# Editing a nanobody against a blue copper protein

The target is a blue (type 1) copper domain-containing protein from Acetobacteraceae.

Target sequence: MSLPPMRRRELFAGAALTLAVIPAARAATARIVIDDYAFQPMELRIAAGTAVTWENRDSSPHNVVSSATPRVFRSRTMGTGEGFSFTFAEPGTYRYFCSLHPHMQAVVMVT

Starting nanobody, numbered sequentially along the chain: EVQLVESGGGVVQPGGSLRLSCVASRIFFSDSAIAWYRQTPGNQRDWLATILSSGIKFYADSVKGRFTVSRDNAKNTVYLQMNSLRPEDTALYYCRDLWYKYWGQGTLVTVSS

Modelled complex:
Amino acid sequence: MSLPPMRRRELFAGAALTLAVIPAARAATARIVIDDYAFQPMELRIAAGTAVTWENRDSSPHNVVSSATPRVFRSRTMGTGEGFSFTFAEPGTYRYFCSLHPHMQAVVMVT
Amino acid sequence: EVQLVESGGGVVQPGGSLRLSCVASRIFFSDSAIAWYRQTPGNQRDWLATILSSGIKFYADSVKGRFTVSRDNAKNTVYLQMNSLRPEDTALYYCRDLWYKYWGQGTLVTVSS
Repeated sequence: MSLPPMRRRELFAGAALTLAVIPAARAATARIVIDDYAFQPMELRIAAGTAVTWENRDSSPHNVVSSATPRVFRSRTMGTGEGFSFTFAEPGTYRYFCSLHPHMQAVVMVT
Repeated sequence: EVQLVESGGGVVQPGGSLRLSCVASRIFFSDSAIAWYRQTPGNQRDWLATILSSGIKFYADSVKGRFTVSRDNAKNTVYLQMNSLRPEDTALYYCRDLWYKYWGQGTLVTVSS
């Protein structure tokens, strides 16, 4: 007695499961450089869903800390050449700073 | 060839107010940010406030609620409104362009009782 073939009936009963081929939006990316005790740029404008990567090119350690309460993001302390990434899913204004150097203030504007 | 010129310093009594101006020549970047610092007799330059070209503002905790930074982009001018001044606010006040890293020459504020 041979194994019967598994016949699968498609659940696509005429009303299409319209998983239309929606072109996947390319994941937008952006970069912030930390150099000379500054975030570059200090004001970054991005679309929701953008992944932002910070890279510390300064000889001093720095971090990236959301100014919100509670914090939306917080990096570890980064030595030279180290980085941090965060994806901004929701529209809004995201102020942040380096907690080691409070004058280092910046913002990500998400629309 | 960026130049920053502070003005508006002077002598005031405790509780008084002053408005400082920082006129920037030849700063022409959309991302230009201006910060205010002060240098006290103890020789530390302390950050006070930053304003971005968009008008977004940041304040040090020591001056939050007393000082207000503003800008007029058409005039390339940034202002520091200082209220409820105290003797410990006596300092040389500088503006700084954060893109070019230039300092102004400073304007002296003396708060004397």

All structures and effects described here come from computational prediction rather than measurement.

## Design 1

Problem: Is the binder predicted to lose or gain affinity with p.Ser54Leu + p.Lys57Pro + p.Phe58Leu?

Solution: It loses a great deal of predicted affinity, so the starting nanobody remains the running best. In its CDR2, Ser54 hydrogen-bonds to target Glu43, the Lys57 backbone bonds to target Arg95, and Phe58 rests against target Gln105 and Ala106. The variant has no reliable placement. Losing a hydroxyl, constraining the backbone and removing an aromatic ring could each contribute.

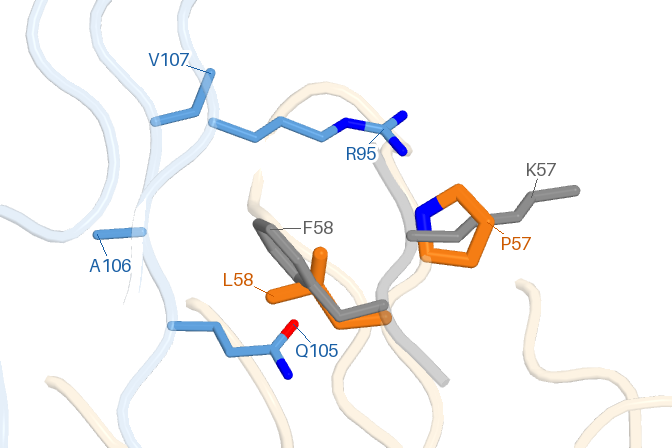
Edits p.Phe58Leu + p.Lys57Pro near target Arg95, Gln105 and Ala106, with old side chains gray, new ones orange and target residues blue. The close-ups each come from a single predicted structure, whose polar contacts are dashed; only those that persist from model to model count as bonds in the text.

## Design 2

Problem: Summarise the predicted binding consequence of p.Ala33Leu + p.Lys101His.

Solution: Sharply reduced binding is predicted, and both edits are dropped. Binder Ala33 in CDR1 grazes target Met42, while Lys101 in CDR3 brushes target Asp36 and Ala38. The edited complex is too uncertain to read. Leucine may crowd the methionine, and the shorter, mostly neutral histidine may suit the aspartate less well.

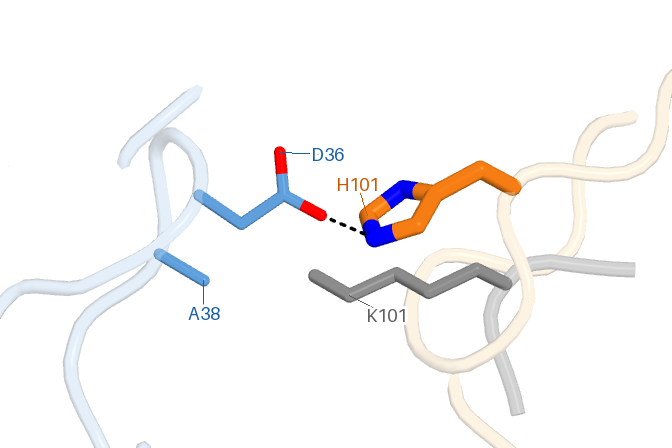
Edit p.Lys101His beside target Asp36 and Ala38.

## Design 3

Problem: Is modelled binding better after p.Ala33Leu + p.Phe58Trp, or not?

Solution: No, it models as far worse, and the running best stands. Both edits add bulk at existing contacts: binder Ala33 by target Met42, and Phe58 against target Gln105 and Ala106. No dependable arrangement emerges. Crowding is plausible, although leucine at 33 could be responsible without any help from tryptophan.

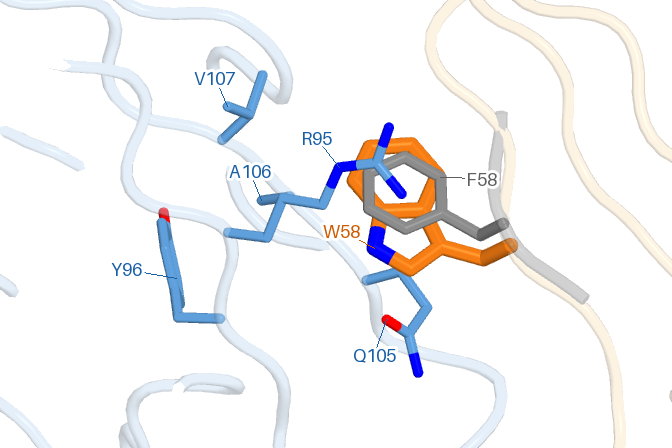
Edit p.Phe58Trp near target Arg95, Gln105 and Ala106.

## Design 4

Problem: Would p.Asp31Val + p.Ile56Trp be expected to hurt the binder's grip?

Solution: Yes, the predicted grip weakens greatly, so neither edit stays. Binder Asp31 in CDR1 has no consistent target partner, but Ile56 in CDR2 lies against target Met109. The variant cannot be positioned with confidence. A broad indole may fit that methionine poorly, though an indirect effect of valine remains possible.

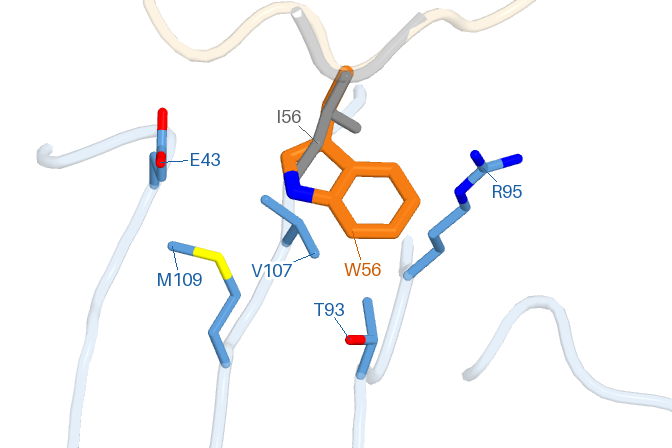
Edit p.Ile56Trp near target Arg95, Val107 and Met109.

## Design 5

Problem: Briefly, what is predicted for p.Ser54Thr + p.Ile56Tyr + p.Phe58Ser and binding?

Solution: The edits severely impair modelled binding and are discarded. They alter CDR2 contacts with target Glu43, Met109 and the Gln105–Ala106 stretch, respectively, leaving the binding geometry unresolved. Threonine retains a hydroxyl, but tyrosine adds bulk and serine removes most of the surface that phenylalanine offers.

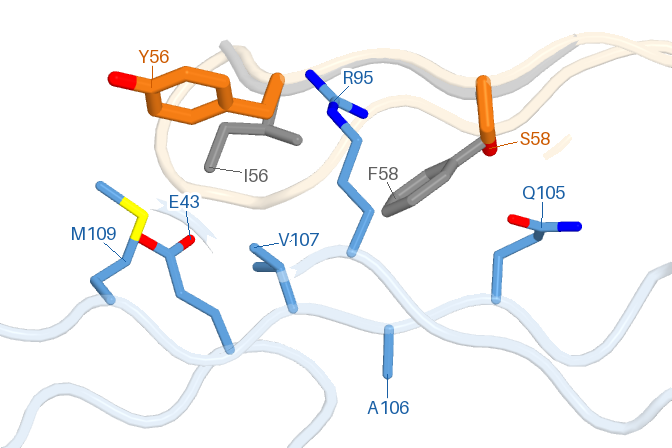
Edits p.Ile56Tyr + p.Phe58Ser laid onto the earlier design's pose, near target Gln105, Ala106 and Met109.

## Design 6

Problem: Does p.Leu52Ala + p.Ile56Leu + p.Lys57Ser lose or gain predicted affinity relative to the running best?

Solution: Predicted affinity falls steeply, and the starting sequence is retained. In CDR2, Leu52 covers target Met42 and Glu43, Ile56 meets target Met109, and the Lys57 backbone bonds to target Arg95. The variant's contacts cannot be trusted. Alanine may leave a gap over Met42, and even leucine, isoleucine's isomer, presents a different shape.

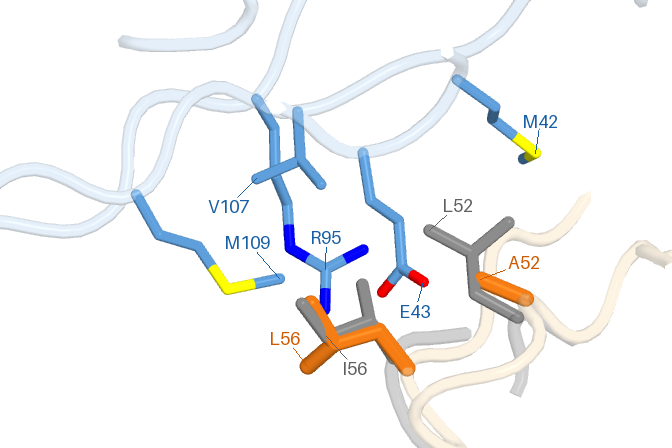
Edits p.Ile56Leu + p.Leu52Ala near target Met42, Glu43 and Met109.

## Design 7

Problem: Summarise the expected effect of p.Phe28Asp + p.Asp31Tyr + p.Lys57Thr on binding.

Solution: Enhanced binding is predicted, making this the running best. CDR1 positions 28 and 31 have no consistent target contact before or after. Binder position 57 trades its backbone hydrogen bond to target Arg95 for a faint touch, so that bond appears dispensable. Elsewhere, binder Lys101 gains a hydrogen bond to the backbone of target Asp36.

Removing a positive charge near Arg95 might help, but serine also removes it in design 6, which fares poorly with different companion edits. No single edit can take the credit.

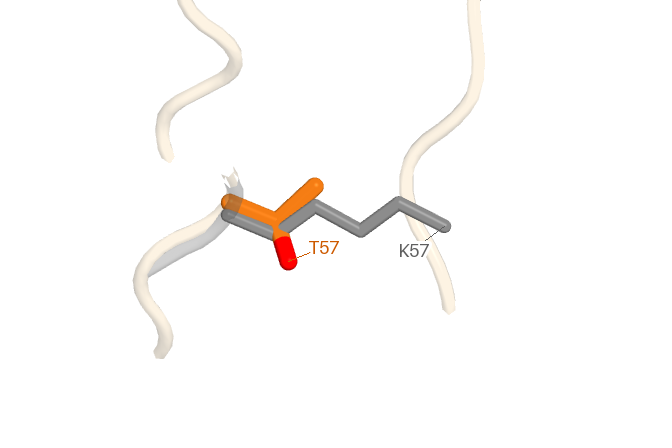
Edit p.Lys57Thr, with no target residue close enough to be drawn.

## Design 8

Problem: Is predicted binding better after p.Leu52Val + p.Ser54His, or not?

Solution: No, the prediction is much worse, and design 7 holds. There, binder Leu52 sits against target Met42 and Ser54 hydrogen-bonds to target Glu43. The variant finds no convincing placement. Valine may fall short of the methionine, while histidine's ring may not fit where a small hydroxyl does.

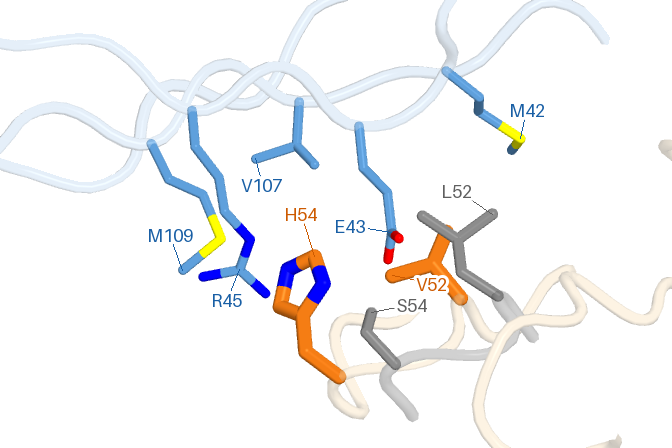
Edits p.Ser54His + p.Leu52Val near target Met42 and Glu43.

## Design 9

Problem: Would p.Ile56Gln + p.Leu98Val hurt the modelled grip on the target?

Solution: Yes, modelled binding weakens considerably, and both edits are rejected. Binder Ile56 now only skims target Glu43, Arg95, Val107 and Met109, while Leu98 in CDR3 presses against target Met42. The edited interface is uncertain. Glutamine brings a polar amide to a partly greasy patch, and valine offers less reach toward Met42.

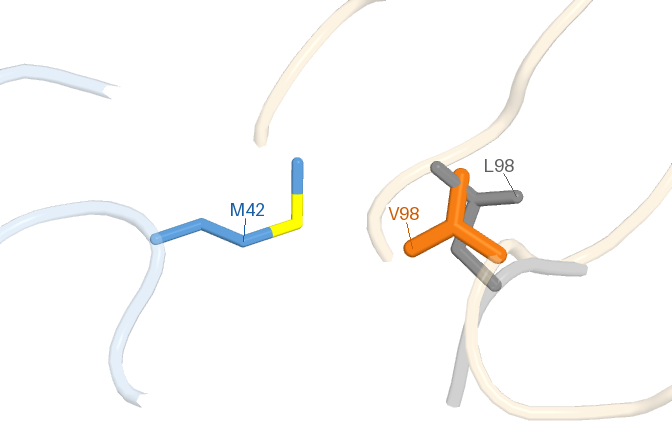
Edit p.Leu98Val laid onto the earlier design's pose, beside target Met42.

## Design 10

Problem: Briefly, what do p.Thr50Trp + p.Ser54Thr + p.Phe58Pro do to predicted binding?

Solution: They impair it heavily in the prediction and are set aside. In CDR2, Thr50 lightly contacts target Met42, Ser54 bonds to target Glu43, and Phe58 spans target Arg95, Gln105 and Ala106. No credible complex results. Tryptophan may need too much room, and proline both removes the aromatic face and restricts the backbone.

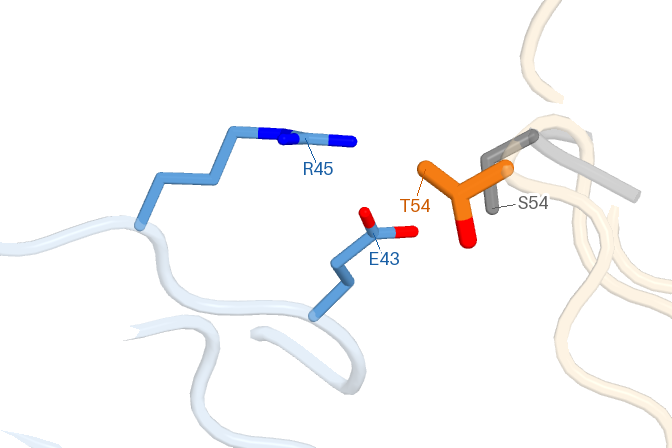
Edit p.Ser54Thr laid onto the earlier design's pose, near target Glu43 and Arg45.

## Design 11

Problem: Is affinity expected to fall or rise with p.Leu52Phe + p.Ser54Asn + p.Phe58Trp?

Solution: A large fall is expected, leaving design 7 in place. All three CDR2 side chains grow: position 52 against target Met42, 54 at target Glu43, and 58 over target Arg95, Gln105 and Ala106. Their new contacts cannot be established. Each keeps its general chemistry, which suggests that size and shape matter here.

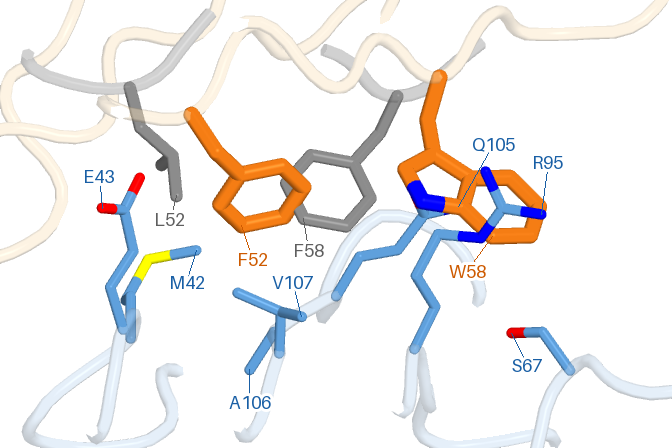
Edits p.Phe58Trp + p.Leu52Phe near target Met42, Arg95, Gln105 and Ala106.

## Design 12

Problem: Summarise the modelled binding consequence of p.Ala33Ile + p.Phe58Lys.

Solution: Modelled binding is greatly reduced, and neither edit is kept. Binder Ala33 just reaches target Met42, and Phe58 lies across target Arg95, Gln105 and Ala106. The variant's placement is unreliable. Isoleucine could crowd Met42, as leucine might, while lysine replaces a flat ring with a flexible, positive chain near an arginine.

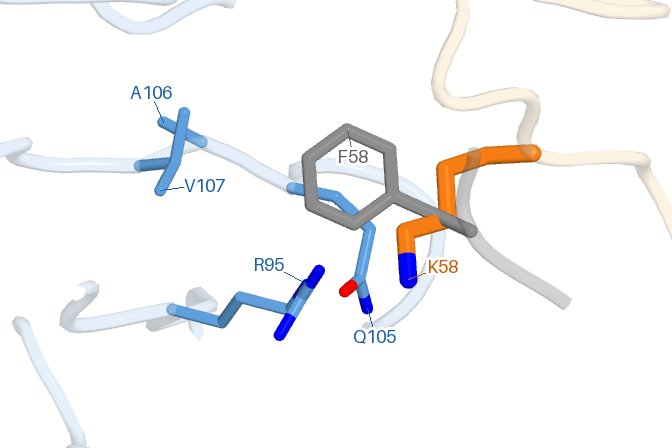
Edit p.Phe58Lys near target Arg95, Gln105 and Ala106.

## Design 13

Problem: Is computed binding better after p.Thr50Pro + p.Ser54Thr + p.Thr57Ser, or not?

Solution: No, computed binding is far worse, so the running best is unchanged. Binder Thr50 and Thr57 only graze target Met42 and Arg95, respectively, while Ser54 bonds to target Glu43. No clear binding mode remains. Proline could distort the strand leading into the CDR2 turn, so the two subtler swaps cannot be judged separately.

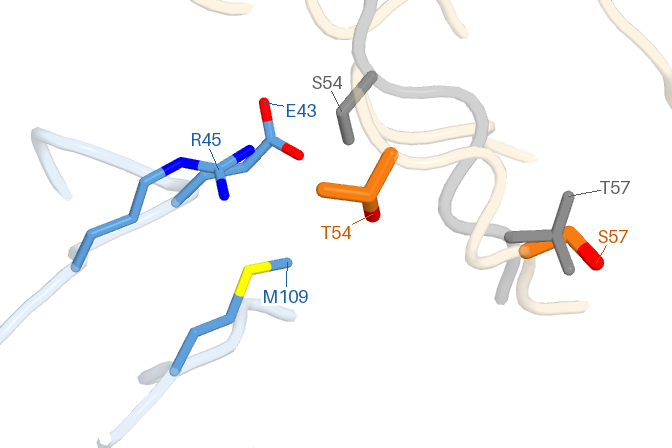
Edits p.Ser54Thr + p.Thr57Ser near target Glu43, Arg45 and Met109.

## Design 14

Problem: Would p.Ser54Glu + p.Phe58Asn be predicted to hurt the binder's grip?

Solution: Yes, severe weakening is predicted, and the pair is dropped. Glutamate puts a negative charge where binder Ser54 bonds to target Glu43, inviting repulsion. Asparagine removes the ring lying over target Arg95, Gln105 and Ala106. Both explanations are inferences, since the variant yields no trustworthy geometry.

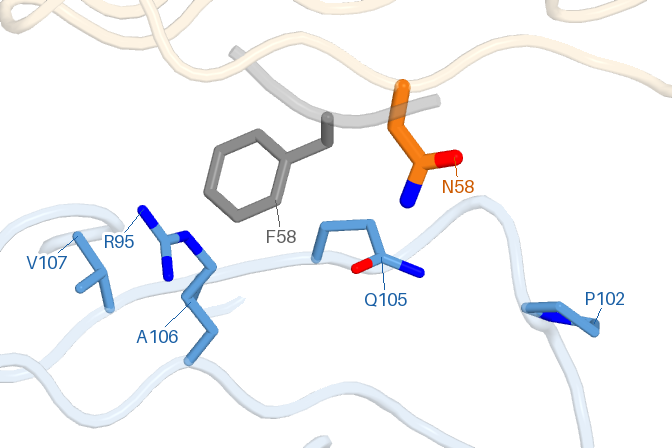
Edit p.Phe58Asn near target Arg95, Gln105 and Ala106.

## Design 15

Problem: Briefly, what is expected of binding with p.Ile56Gln + p.Leu98Ile?

Solution: Strong impairment is expected, and design 7 stays. Binder Ile56 makes light contacts around target Val107 and Met109, and Leu98 nestles against target Met42. The new arrangement is indeterminate. Isoleucine branches closer to the backbone than leucine and may fit less well, but glutamine at 56 could explain both this result and design 9.

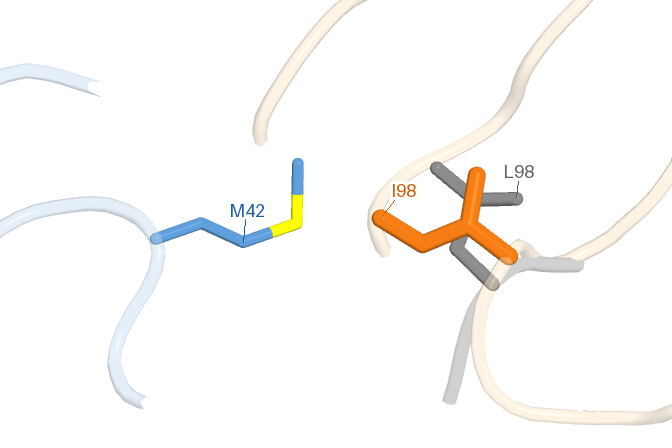
Edit p.Leu98Ile laid onto the earlier design's pose, beside target Met42.

## Design 16

Problem: Does p.Trp99Tyr + p.Tyr100Thr lose or gain modelled affinity relative to the running best?

Solution: It gains modelled affinity and becomes the running best. Neither original CDR3 residue contacts the target consistently. Tyr99 now settles against target Met42, while Thr100 still has no regular partner. Elsewhere, binder Ala33 closes against Met42, Leu52 meets target Glu43, and the Ser53 backbone hydrogen-bonds to Glu43.

Aromatic rings pair well with methionine, and tyrosine may fit where the larger tryptophan does not. Threonine could still contribute indirectly.

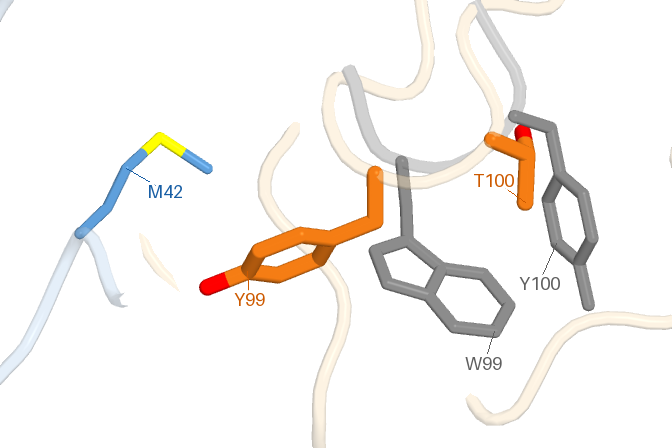
Edits p.Trp99Tyr + p.Tyr100Thr with target Met42.

## Design 17

Problem: Summarise the predicted binding consequence of p.Ser53Lys + p.Thr100Arg.

Solution: Predicted binding is enhanced, and both edits join the running best. In CDR2, Ser53 bonds to target Glu43 through both backbone and side chain, whereas Lys53 keeps only the backbone bond. CDR3 position 100 still lacks a consistent contact. These contacts do not explain the gain. Added positive charge might complement the target's nearby acidic residues, but neither new side chain forms a salt bridge with them.

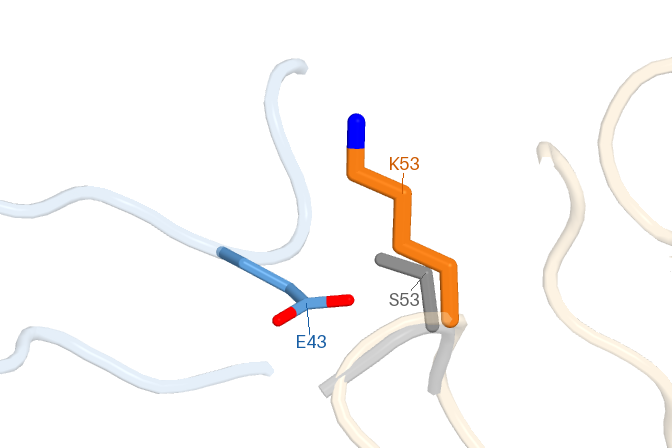
Edit p.Ser53Lys beside target Glu43.

## Design 18

Problem: Is modelled binding better after p.Lys53Ser + p.Tyr99Trp, or not?

Solution: No, it models as much worse, so design 17 is retained. Binder position 99 loses its contact with target Met42, position 53 loses its hold on target Glu43, and neighbouring Ser54 loses its backbone bond to Glu43. Serine at 53 bonds well in design 16, alongside Tyr99, which points toward tryptophan as the likelier cause. The paired edits leave that unproven.

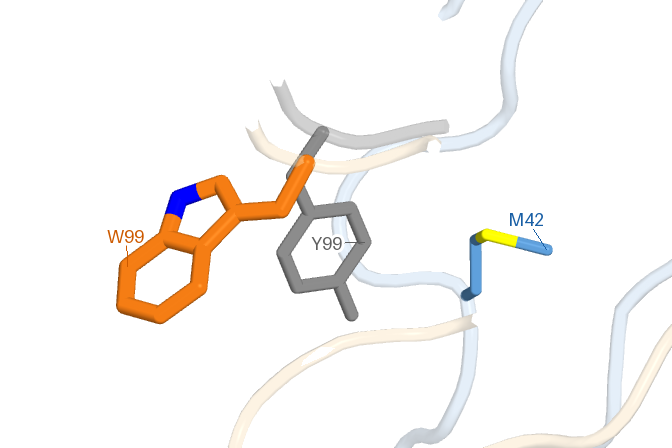
Edit p.Tyr99Trp with target Met42.

## Design 19

Problem: Would p.Thr50Trp + p.Lys53Tyr + p.Ser54His be expected to hurt the binder's grip?

Solution: Yes, the expected grip is far weaker, and none of the edits is carried forward. Binder Thr50 brushes target Met42, Lys53 bonds to target Glu43 through its backbone, and Ser54 does so through backbone and side chain. The variant cannot be placed reliably. Three rings in this short CDR2 stretch may obstruct the close approach those bonds need.

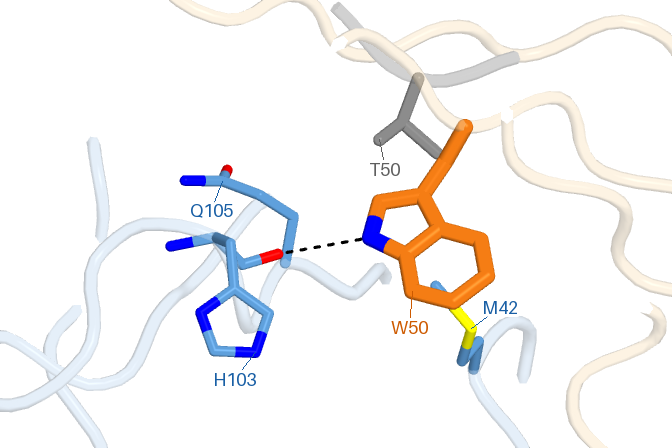
Edit p.Thr50Trp near target Met42, His103 and Gln105.

## The final design

Design 17 is the best overall, with a confidently modelled interface and far better predicted binding than the start. It carries p.Phe28Asp + p.Asp31Tyr + p.Ser53Lys + p.Lys57Thr + p.Trp99Tyr + p.Tyr100Arg.

Final sequence: EVQLVESGGGVVQPGGSLRLSCVASRIDFSYSAIAWYRQTPGNQRDWLATILKSGITFYADSVKGRFTVSRDNAKNTVYLQMNSLRPEDTALYYCRDLYRKYWGQGTLVTVSS

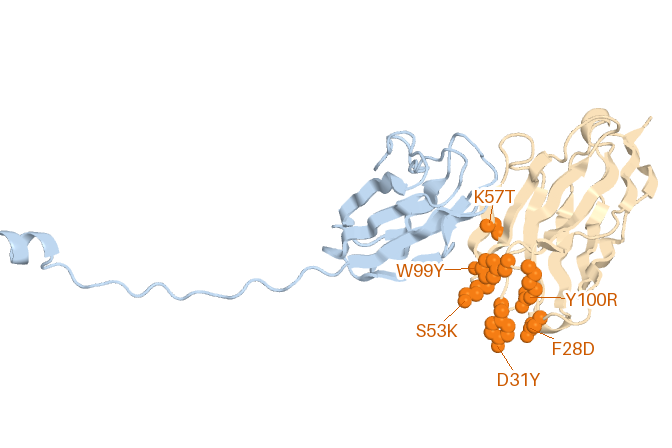
The whole final complex, with the target pale blue, the binder pale orange and side chains that differ from the start as orange spheres.

## What this target wants from a binder

The predictions favor a close, largely nonpolar surround for Met42, which sits in a target loop. The binder supplies a small Ala33, leucines at 52 and 98, and an aromatic residue at 99, where tyrosine makes a contact that tryptophan does not.

On the target's strands, the predictions favor backbone hydrogen bonds to Glu43 from binder positions 53 and 54, with a small hydroxyl side chain at 54. Aliphatic Ile56 covers target Val107 and Met109, while the Phe58 ring covers target Arg95, Gln105 and Ala106. Framework Trp47, never edited, lies against target Pro102, His103 and Gln105, and positive Lys101 forms a salt bridge with target Asp36.

The predictions argue against extra bulk at binder positions 33, 50 and 54, proline in this part of CDR2, and replacing Leu52, Ile56, Phe58 or Leu98. Because every design combines edits, these are patterns rather than isolated effects. Overall, the predictions favor preserving the established side-chain contacts and editing around their edges.